Picture a phenylalanine on the surface of a helix, its greasy ring exposed among lysines, an arginine and a tyrosine. What should a binder offer it, and what should it offer the charges around it? That is the problem posed by bL9, a protein of the large subunit of the bacterial ribosome.

Target, bL9: MQIILLEGMNKLGNAGEIVNVKSGYARNFLIPQKKAIIANKKNKEDLQSKMNQINANNEKKINEAKSIKDQLEGFKLRLEMEANEDGALYGTINPKHIIQEINQNFTFNLVTDNLILGSIKSTGIHSLDLRLYDNLMAKIELEVTKKN

Starting binder: QPPNEWLRRPLDRYFGDDADTELAMQAYYRFFPDEPGLDEAAARREIARRLRRVLPDLSEASYELLAAIGYQYFMEGDEAEVERLMEELAAQ

The phenylalanine is F29 of the target. Y25 and N28 share its helix, with K22 just before them. Nearby loops and strands add K11, K35, K96, K121 and R131, all positive, while D113 and D134 supply negative charge. The starting binder is a small helical protein that meets this surface mostly with its helices 2 and 4.

Structures and outcomes alike are computed from models of the binder on its target, not measured, so whether any design really binds is unknown. Each design edits the template, the running best so far, and replaces it only if computed binding goes up.

## Design 1: F32A

Q: Binder residue F32 sits in helix 2. What happens when its large aromatic side chain is cut back to alanine?

A: Computed binding stays about level, so the template is unchanged. F32 packs against the target's Y25, and A32 still packs there, reaching F29 as well. Nearby, binder E22 trades contacts with T112 for a salt bridge with K96. The small side chain probably suffices because some greasy contact survives.

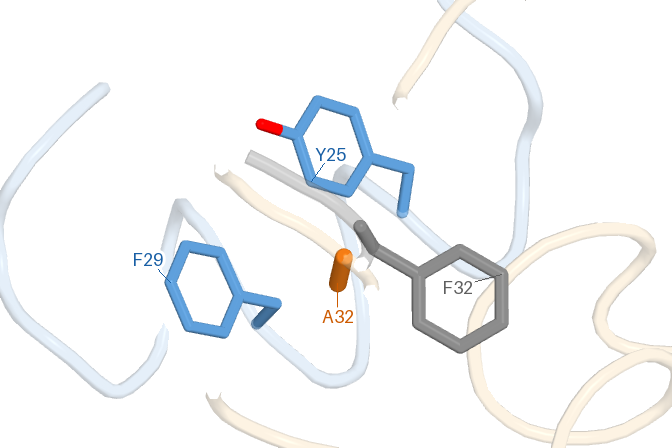
Close-up of F32A near target residues Y25 and F29, with the old side chain in gray, the new one in orange and the target in blue. Throughout, dashed lines are the polar contacts of just the one model drawn; the text goes by what most predictions agree on, which may be fewer bonds.

## Design 2: F32A + P33H

Q: Now the same alanine comes with a second edit next door in helix 2, proline to histidine. Does the pair behave differently?

A: It does: computed binding goes up, and this design becomes the template. P33 packs on the target's F29, whereas H33 packs on R131 and hydrogen-bonds to D134. A32 also gains a backbone hydrogen bond to Y25. Since F32A alone leaves things level, the gain depends on P33H being present, perhaps because a polar ring suits this charged corner. P33H is not tried alone, so the two may work together.

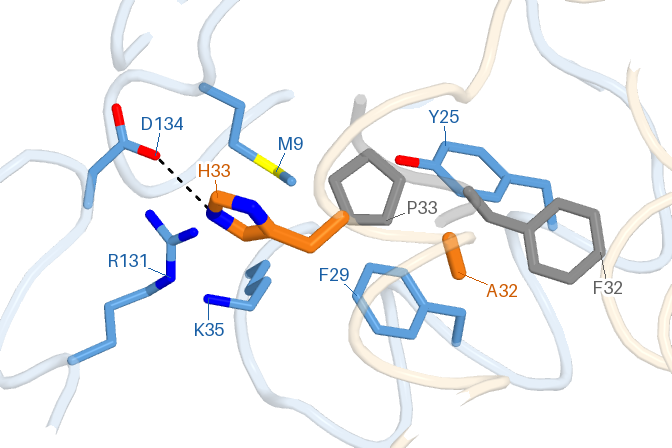
Close-up of F32A + P33H, with target residues M9, Y25, F29, K35, R131 and D134 drawn.

## Design 3: N4Q

Q: N4 lies in the loop at the start of the binder. Does it matter if its side chain grows slightly longer but keeps the same amide group?

A: Hardly at all; computed binding is about the same and the template stays. N4's side chain hydrogen-bonds to the backbone of the target's N28, and Q4 holds no steady contact. That lone hydrogen bond seems to contribute little to the prediction.

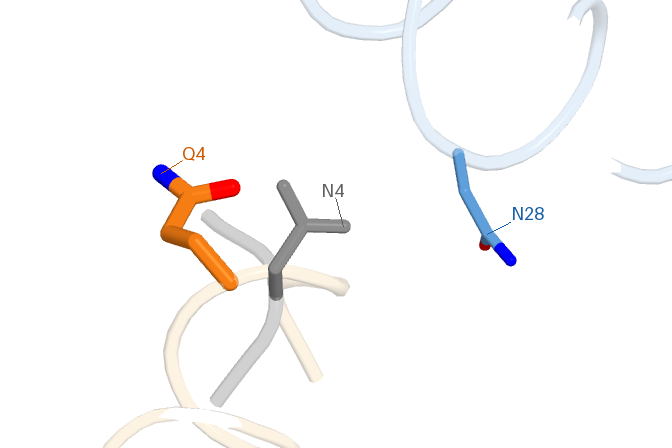
Close-up of N4Q, with target residue N28 drawn.

## Design 4: Q1S

Q: What about the binder's first residue, Q1, when it shrinks to serine?

A: Again no real change in computed binding, and the template is kept. Neither Q1 nor S1 makes steady contact with the target. Y73, over in helix 4, picks up a hydrogen bond to N28, but the prediction does not reward it visibly. A residue that touches nothing has, presumably, little to lose.

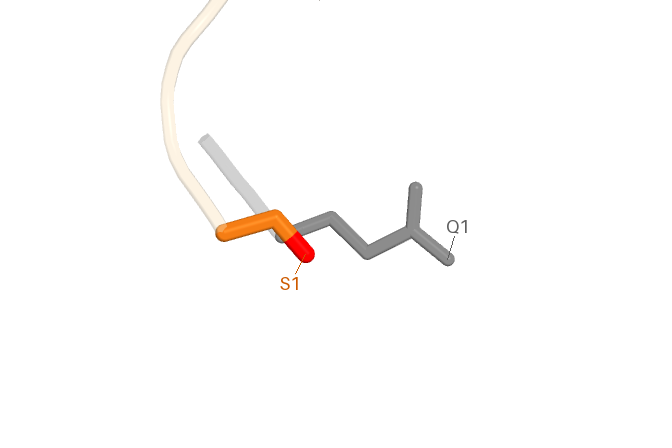
Close-up of Q1S, where no target residue lies close enough to be drawn.

## Design 5: Y29K

Q: Back in helix 2, binder residue Y29 is an aromatic. Should a lysine take its place?

A: Yes, by this prediction: computed binding goes up and the lysine joins the template. Y29 packs on the target's F29 and D113. K29 gives up that packing for a salt bridge with D113, while binder H33 now packs on F29. The likely reason is charge, a positive side chain answering a negative one.

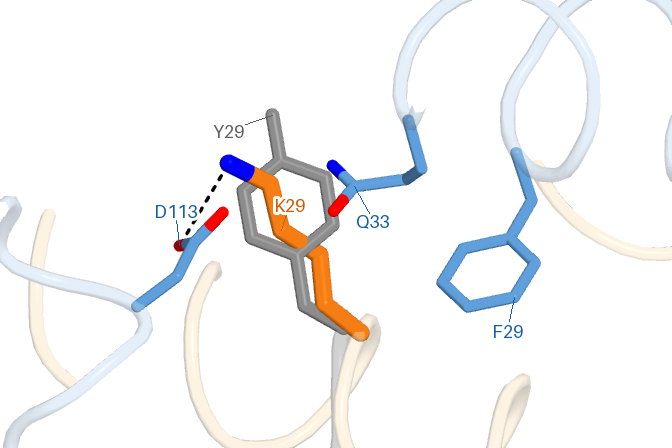
Close-up of Y29K, with target residues F29, Q33 and D113 drawn.

## Design 6: H33Q + D34E

Q: Two neighbors in helix 2 change together: histidine to glutamine, and aspartate to the longer glutamate. Is either property essential?

A: Computed binding holds steady, so the template does not move. H33 packs on the target's F29; Q33 instead hydrogen-bonds to K35 and D134. D34 has a salt bridge with R131, and E34 keeps it. Both edits preserve polar or charged character, which may be why the pair is tolerated, though neither is tested by itself.

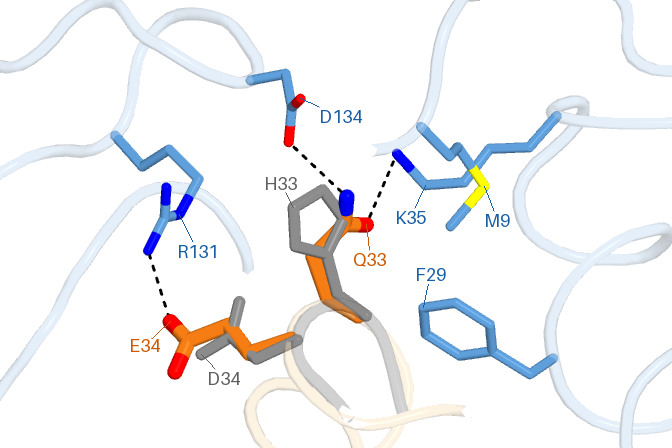
Close-up of H33Q + D34E, with target residues M9, F29, K35, R131 and D134 drawn.

## Design 7: K29I

Q: Suppose position 29, now lysine, turns greasy. Could isoleucine make better use of the target's exposed phenylalanine?

A: Computed binding goes down, and K29 remains in the template. Isoleucine does pack on the target's F29, but the salt bridge with D113 is gone. E22 also loses its packing on T112, while N4 gains a hydrogen bond to the backbone of N28. Isoleucine carries no charge to answer D113, a plausible reason for the drop.

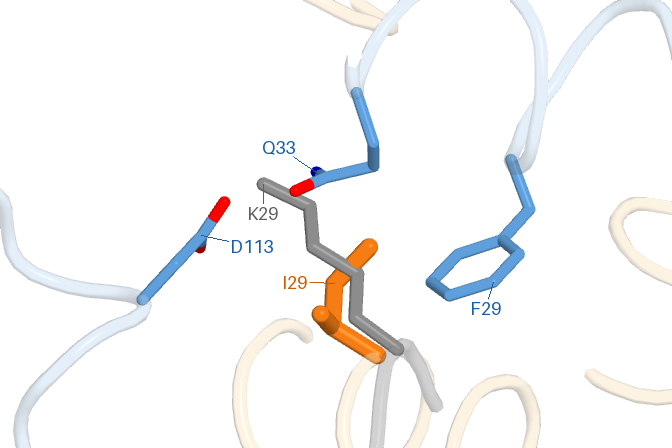
Close-up of K29I, with target residues F29, Q33 and D113 drawn.

## Design 8: E22R + F74Y

Q: One edit reverses a charge in helix 2; the other adds a hydroxyl to an aromatic in helix 4. How does the interface take both?

A: Badly: computed binding goes down a long way, and the template stands. E22 packs on P95, K96 and T112 and hydrogen-bonds to T112. R22 keeps only P95 and K96, and its positive charge lies close to that lysine. D18 loses its own salt bridge with K96. F74 has a backbone pairing with Y25 that Y74 lacks, though Y74 packs on N28 and F29. Like charges may be part of the trouble, but the two edits cannot be separated.

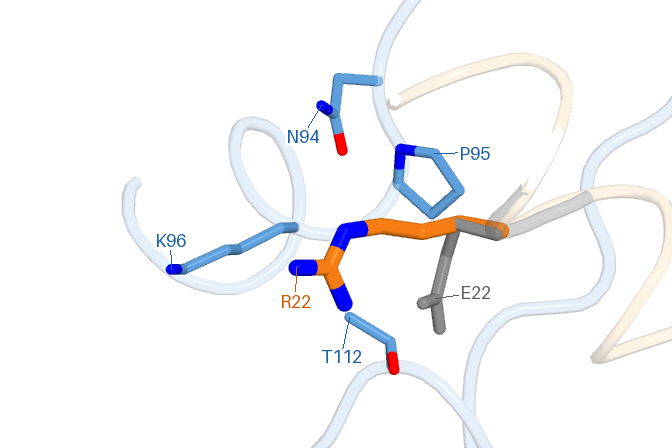
Close-up of E22R, with target residues N94, P95, K96 and T112 drawn.

## Design 9: R30H

Q: R30, also in helix 2, has a long charged side chain. What if it becomes a histidine?

A: Computed binding goes up, so H30 enters the template. R30 packs on the target's I116. H30 keeps that contact and adds a side-chain hydrogen bond to the backbone of L115. A ring that can both pack and hydrogen-bond probably suits this spot.

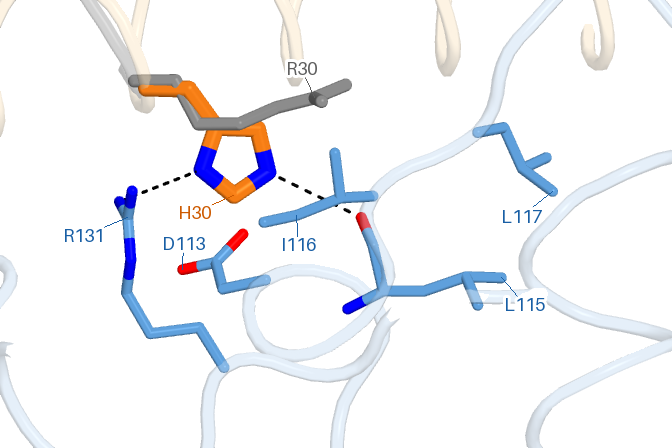
Close-up of R30H, with target residues D113, L115, I116, L117 and R131 drawn.

## Design 10: Y73R

Q: Y73 belongs to helix 4. Can arginine stand in for its aromatic ring?

A: Not according to the model, where computed binding goes down and the template is retained. Y73 packs on the target's N28 and hydrogen-bonds to it through both side chain and backbone. R73 keeps only the backbone bond. E22 gains a salt bridge with K96 but loses T112, and Q26 swaps its hydrogen bond to T112 for one to the backbone of L115. Losing the aromatic ring and its hydroxyl is the simplest explanation.

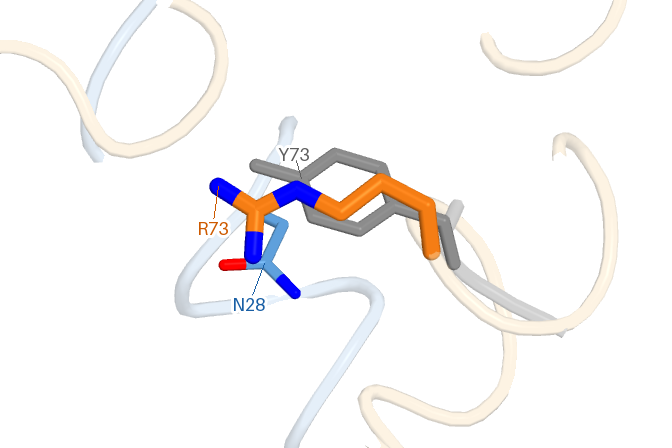
Close-up of Y73R, with target residue N28 drawn.

## Design 11: R53E + M75P

Q: Here a charge flips in helix 3 while a proline enters helix 4. What becomes of the complex?

A: Computed binding goes down sharply, and the template is untouched. R53 pairs backbone to backbone with the target's S119; M75 does the same with G24 and Y25 and packs on Y25. The model cannot place the edited binder reliably, so its new contacts can't be read. Proline limits backbone hydrogen bonding, which may hurt at position 75, but the edits come together and the blame stays open.

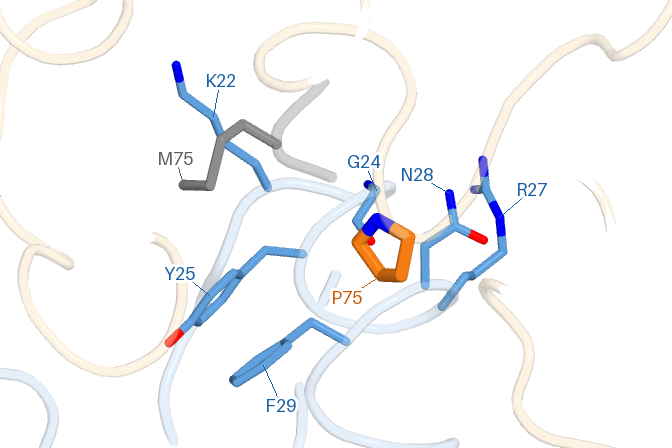
Close-up of M75P, laid onto the earlier design's pose, with target residues K22, G24, Y25, R27, N28 and F29 drawn.

## Design 12: Y71F

Q: Removing one hydroxyl from Y71 in helix 4 gives phenylalanine. Is that hydroxyl worth anything?

A: Little, it seems, as computed binding is essentially unchanged and the template stays put. Y71 hydrogen-bonds to the target's K22, while F71 only grazes it. Even D57's salt bridge with K121 disappears in this model without a visible penalty. The hydrogen bond to K22 is probably a minor contributor.

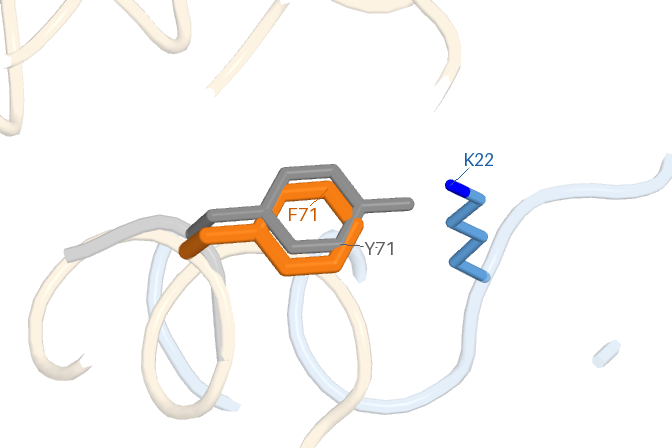
Close-up of Y71F, with target residue K22 drawn.

## Design 13: E35Y

Q: E35 sits in the loop after helix 2. What does swapping its negative charge for an aromatic ring do?

A: No clear shift in computed binding follows, and the template carries on as before. E35 forms a salt bridge with the target's K11; Y35 finds no steady partner. Charge pairing at this edge appears dispensable.

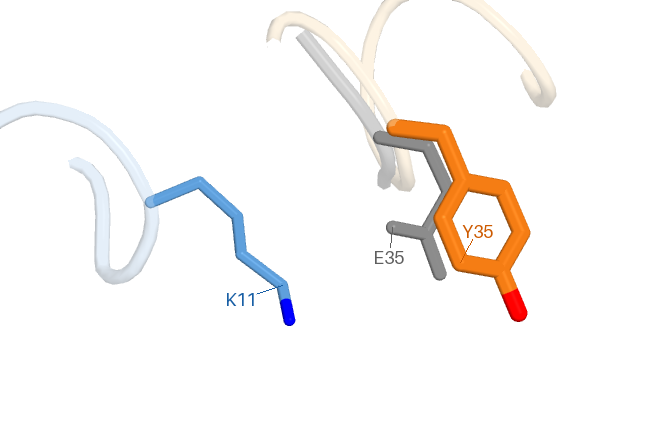
Close-up of E35Y, with target residue K11 drawn.

## Design 14: E76R

Q: Another glutamate, E76 at the end of helix 4, has its charge reversed. Is this one equally forgiving?

A: No, computed binding goes down here, leaving the template in place. E76 packs on the target's K22, forms a salt bridge with it and pairs with the backbone of G24. R76 loses all of this and sets positive charge near positive charge. Q26 also drops its contacts with T112 and D113. Repulsion from K22 is a reasonable suspect.

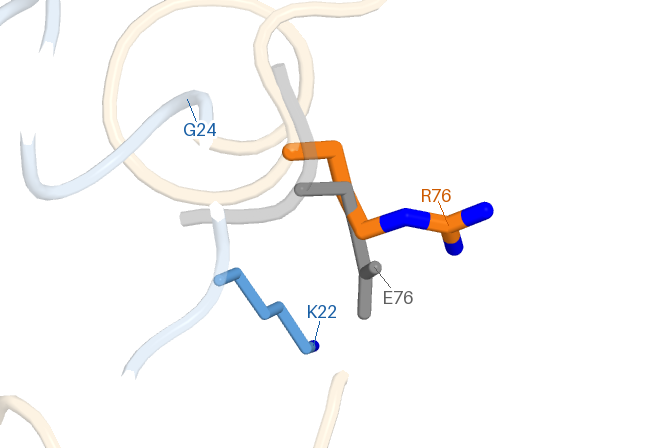
Close-up of E76R, with target residues K22 and G24 drawn.

## Design 15: Y71Q

Q: Position 71 again, this time with glutamine. Does losing the whole ring matter more than losing the hydroxyl?

A: Computed binding barely moves, and the template remains. The hydrogen bond to the target's K22 vanishes and Q71 has no steady contact. Elsewhere, E22 gains a salt bridge with K96 and F74 packs on F29, while E22 and Q26 lose contacts with T112. As with phenylalanine, the position looks tolerant.

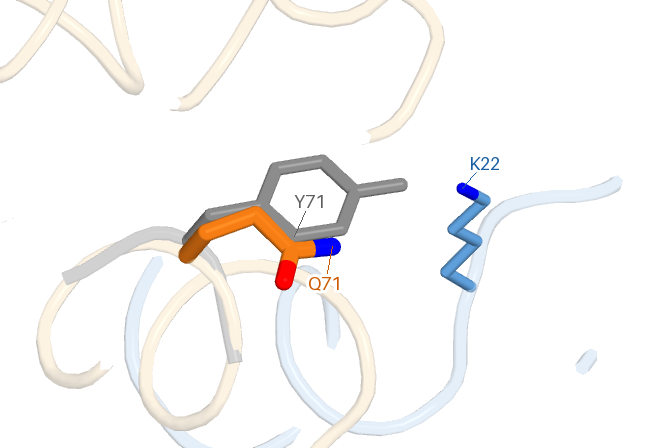
Close-up of Y71Q, with target residue K22 drawn.

## Design 16: A19M

Q: A19 is a small residue in helix 2. Would a larger, greasy methionine fill the interface better?

A: Computed binding goes down, so alanine stays in the template. A19 packs on the target's T92 and N94, and M19 packs on the same two. The neighbors change, however: D18 loses its hydrogen bond to N94, D20 loses one to T92, and E22 no longer packs on T112. The extra bulk may be what disturbs them.

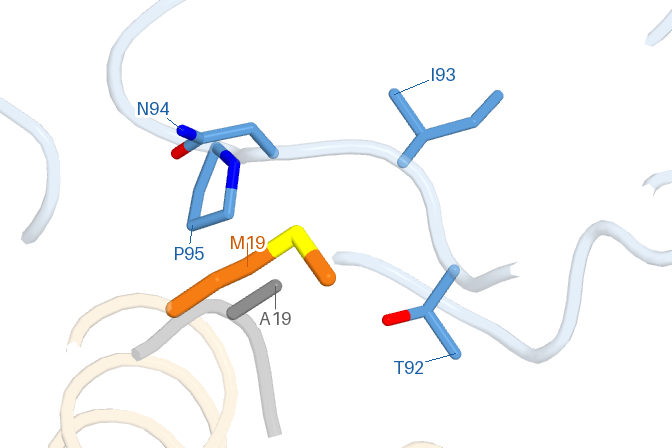
Close-up of A19M, with target residues T92, I93, N94 and P95 drawn.

## Design 17: E35Y + E76R

Q: Two edits already seen singly now appear together. Does the tyrosine in the loop rescue the arginine in helix 4?

A: It does not; computed binding goes down and the template holds. Y35 only skims the target's K11, replacing a salt bridge. R76 brushes S23, G24 and R27 in place of E76's firm hold on K22 and G24. Alone, E35Y is neutral and E76R harmful, so the charge reversal at 76 probably accounts for the loss.

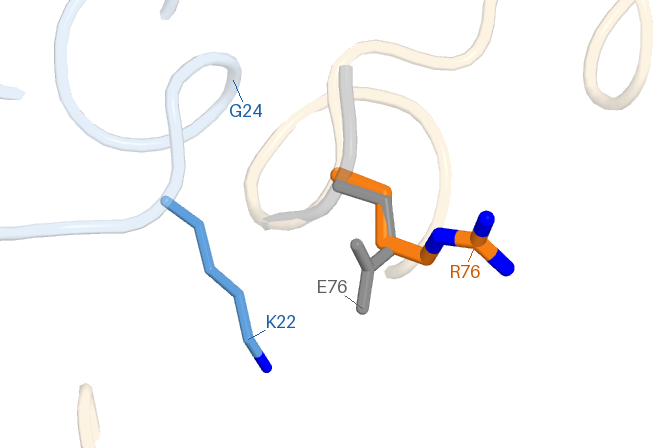
Close-up of E76R from the paired design, with target residues K22 and G24 drawn.

## Design 18: L23W

Q: L23 is a greasy residue of helix 2. Is there room for tryptophan?

A: Apparently so, though without benefit: computed binding is about even and the template keeps its leucine. L23 packs on the target's T92, P95 and L117. W23 packs on P95, L115 and L117 and hydrogen-bonds to the backbone of I93. Both side chains are greasy enough for this patch, which may explain the tie.

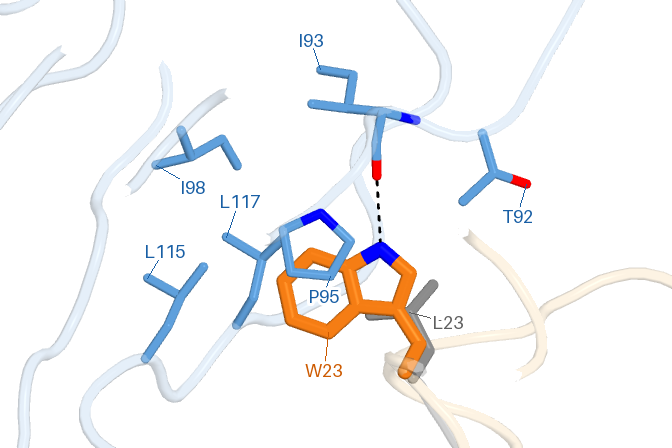
Close-up of L23W, with target residues T92, I93, P95, I98, L115 and L117 drawn.

## Design 19: D57R

Q: D57 lies in a loop between helices 3 and 4. What if its charge is reversed?

A: Computed binding stays where it was, and so does the template. D57 has a salt bridge with the target's K121; R57 gives it up for a light touch on L89 and Y90. This salt bridge, like the one at E35, seems to add little.

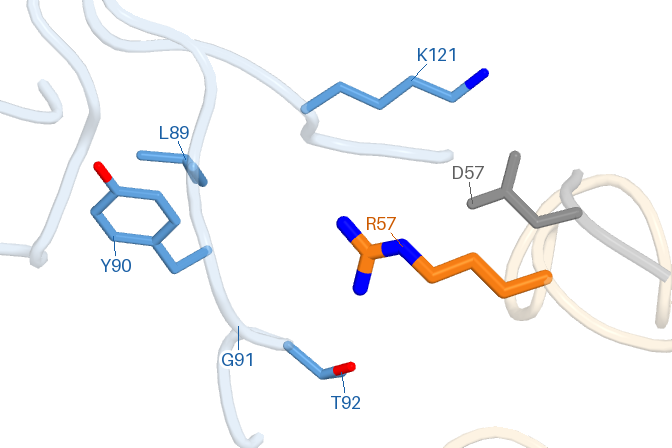
Close-up of D57R, with target residues L89, Y90, G91, T92 and K121 drawn.

## The design that stands

Q: Which design is best overall?

A: It is the template after R30H, carrying F32A, P33H, Y29K and R30H together. Its computed binding is far above that of the starting binder.

Final binder: QPPNEWLRRPLDRYFGDDADTELAMQAYKHFAHDEPGLDEAAARREIARRLRRVLPDLSEASYELLAAIGYQYFMEGDEAEVERLMEELAAQ

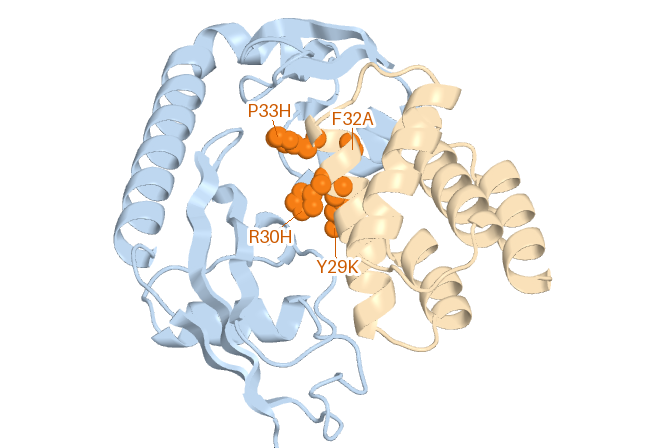
The whole final complex, target in pale blue and binder in pale orange, with the side chains that differ from the start shown as orange spheres.

## What this target wants

Q: What, then, do the predictions favor in a binder for this site?

A: They favor matching charge where it counts. Position 29 wants a positive side chain facing the target's D113, since both tyrosine and isoleucine do less well. Position 76 wants a negative one facing K22, and arginine there is best avoided. An acid at 22, near K96, also looks sensible, but its reversal is tested only alongside F74Y.

They favor particular shapes too. Tyrosine suits position 73, where it holds N28, and histidine suits 30, beside L115 and I116. A polar residue seems to serve at 33, with histidine and glutamine both acceptable, though each is seen only with a partner edit. Position 19 should stay small. Position 32 can be small, and 23 accepts either leucine or tryptophan.

Helix 4 also meets G24 and Y25 through its backbone, so proline at 75 is a risk, if an unproven one. Positions 1, 4, 35, 57 and 71 tolerate the edits tried, which makes them reasonable places to change for other reasons. Across the site, a salt bridge or hydrogen bond is not valuable merely by existing: those to K11 and K121 can go at little predicted cost, while those to D113 and K22 from positions 29 and 76 seem worth protecting.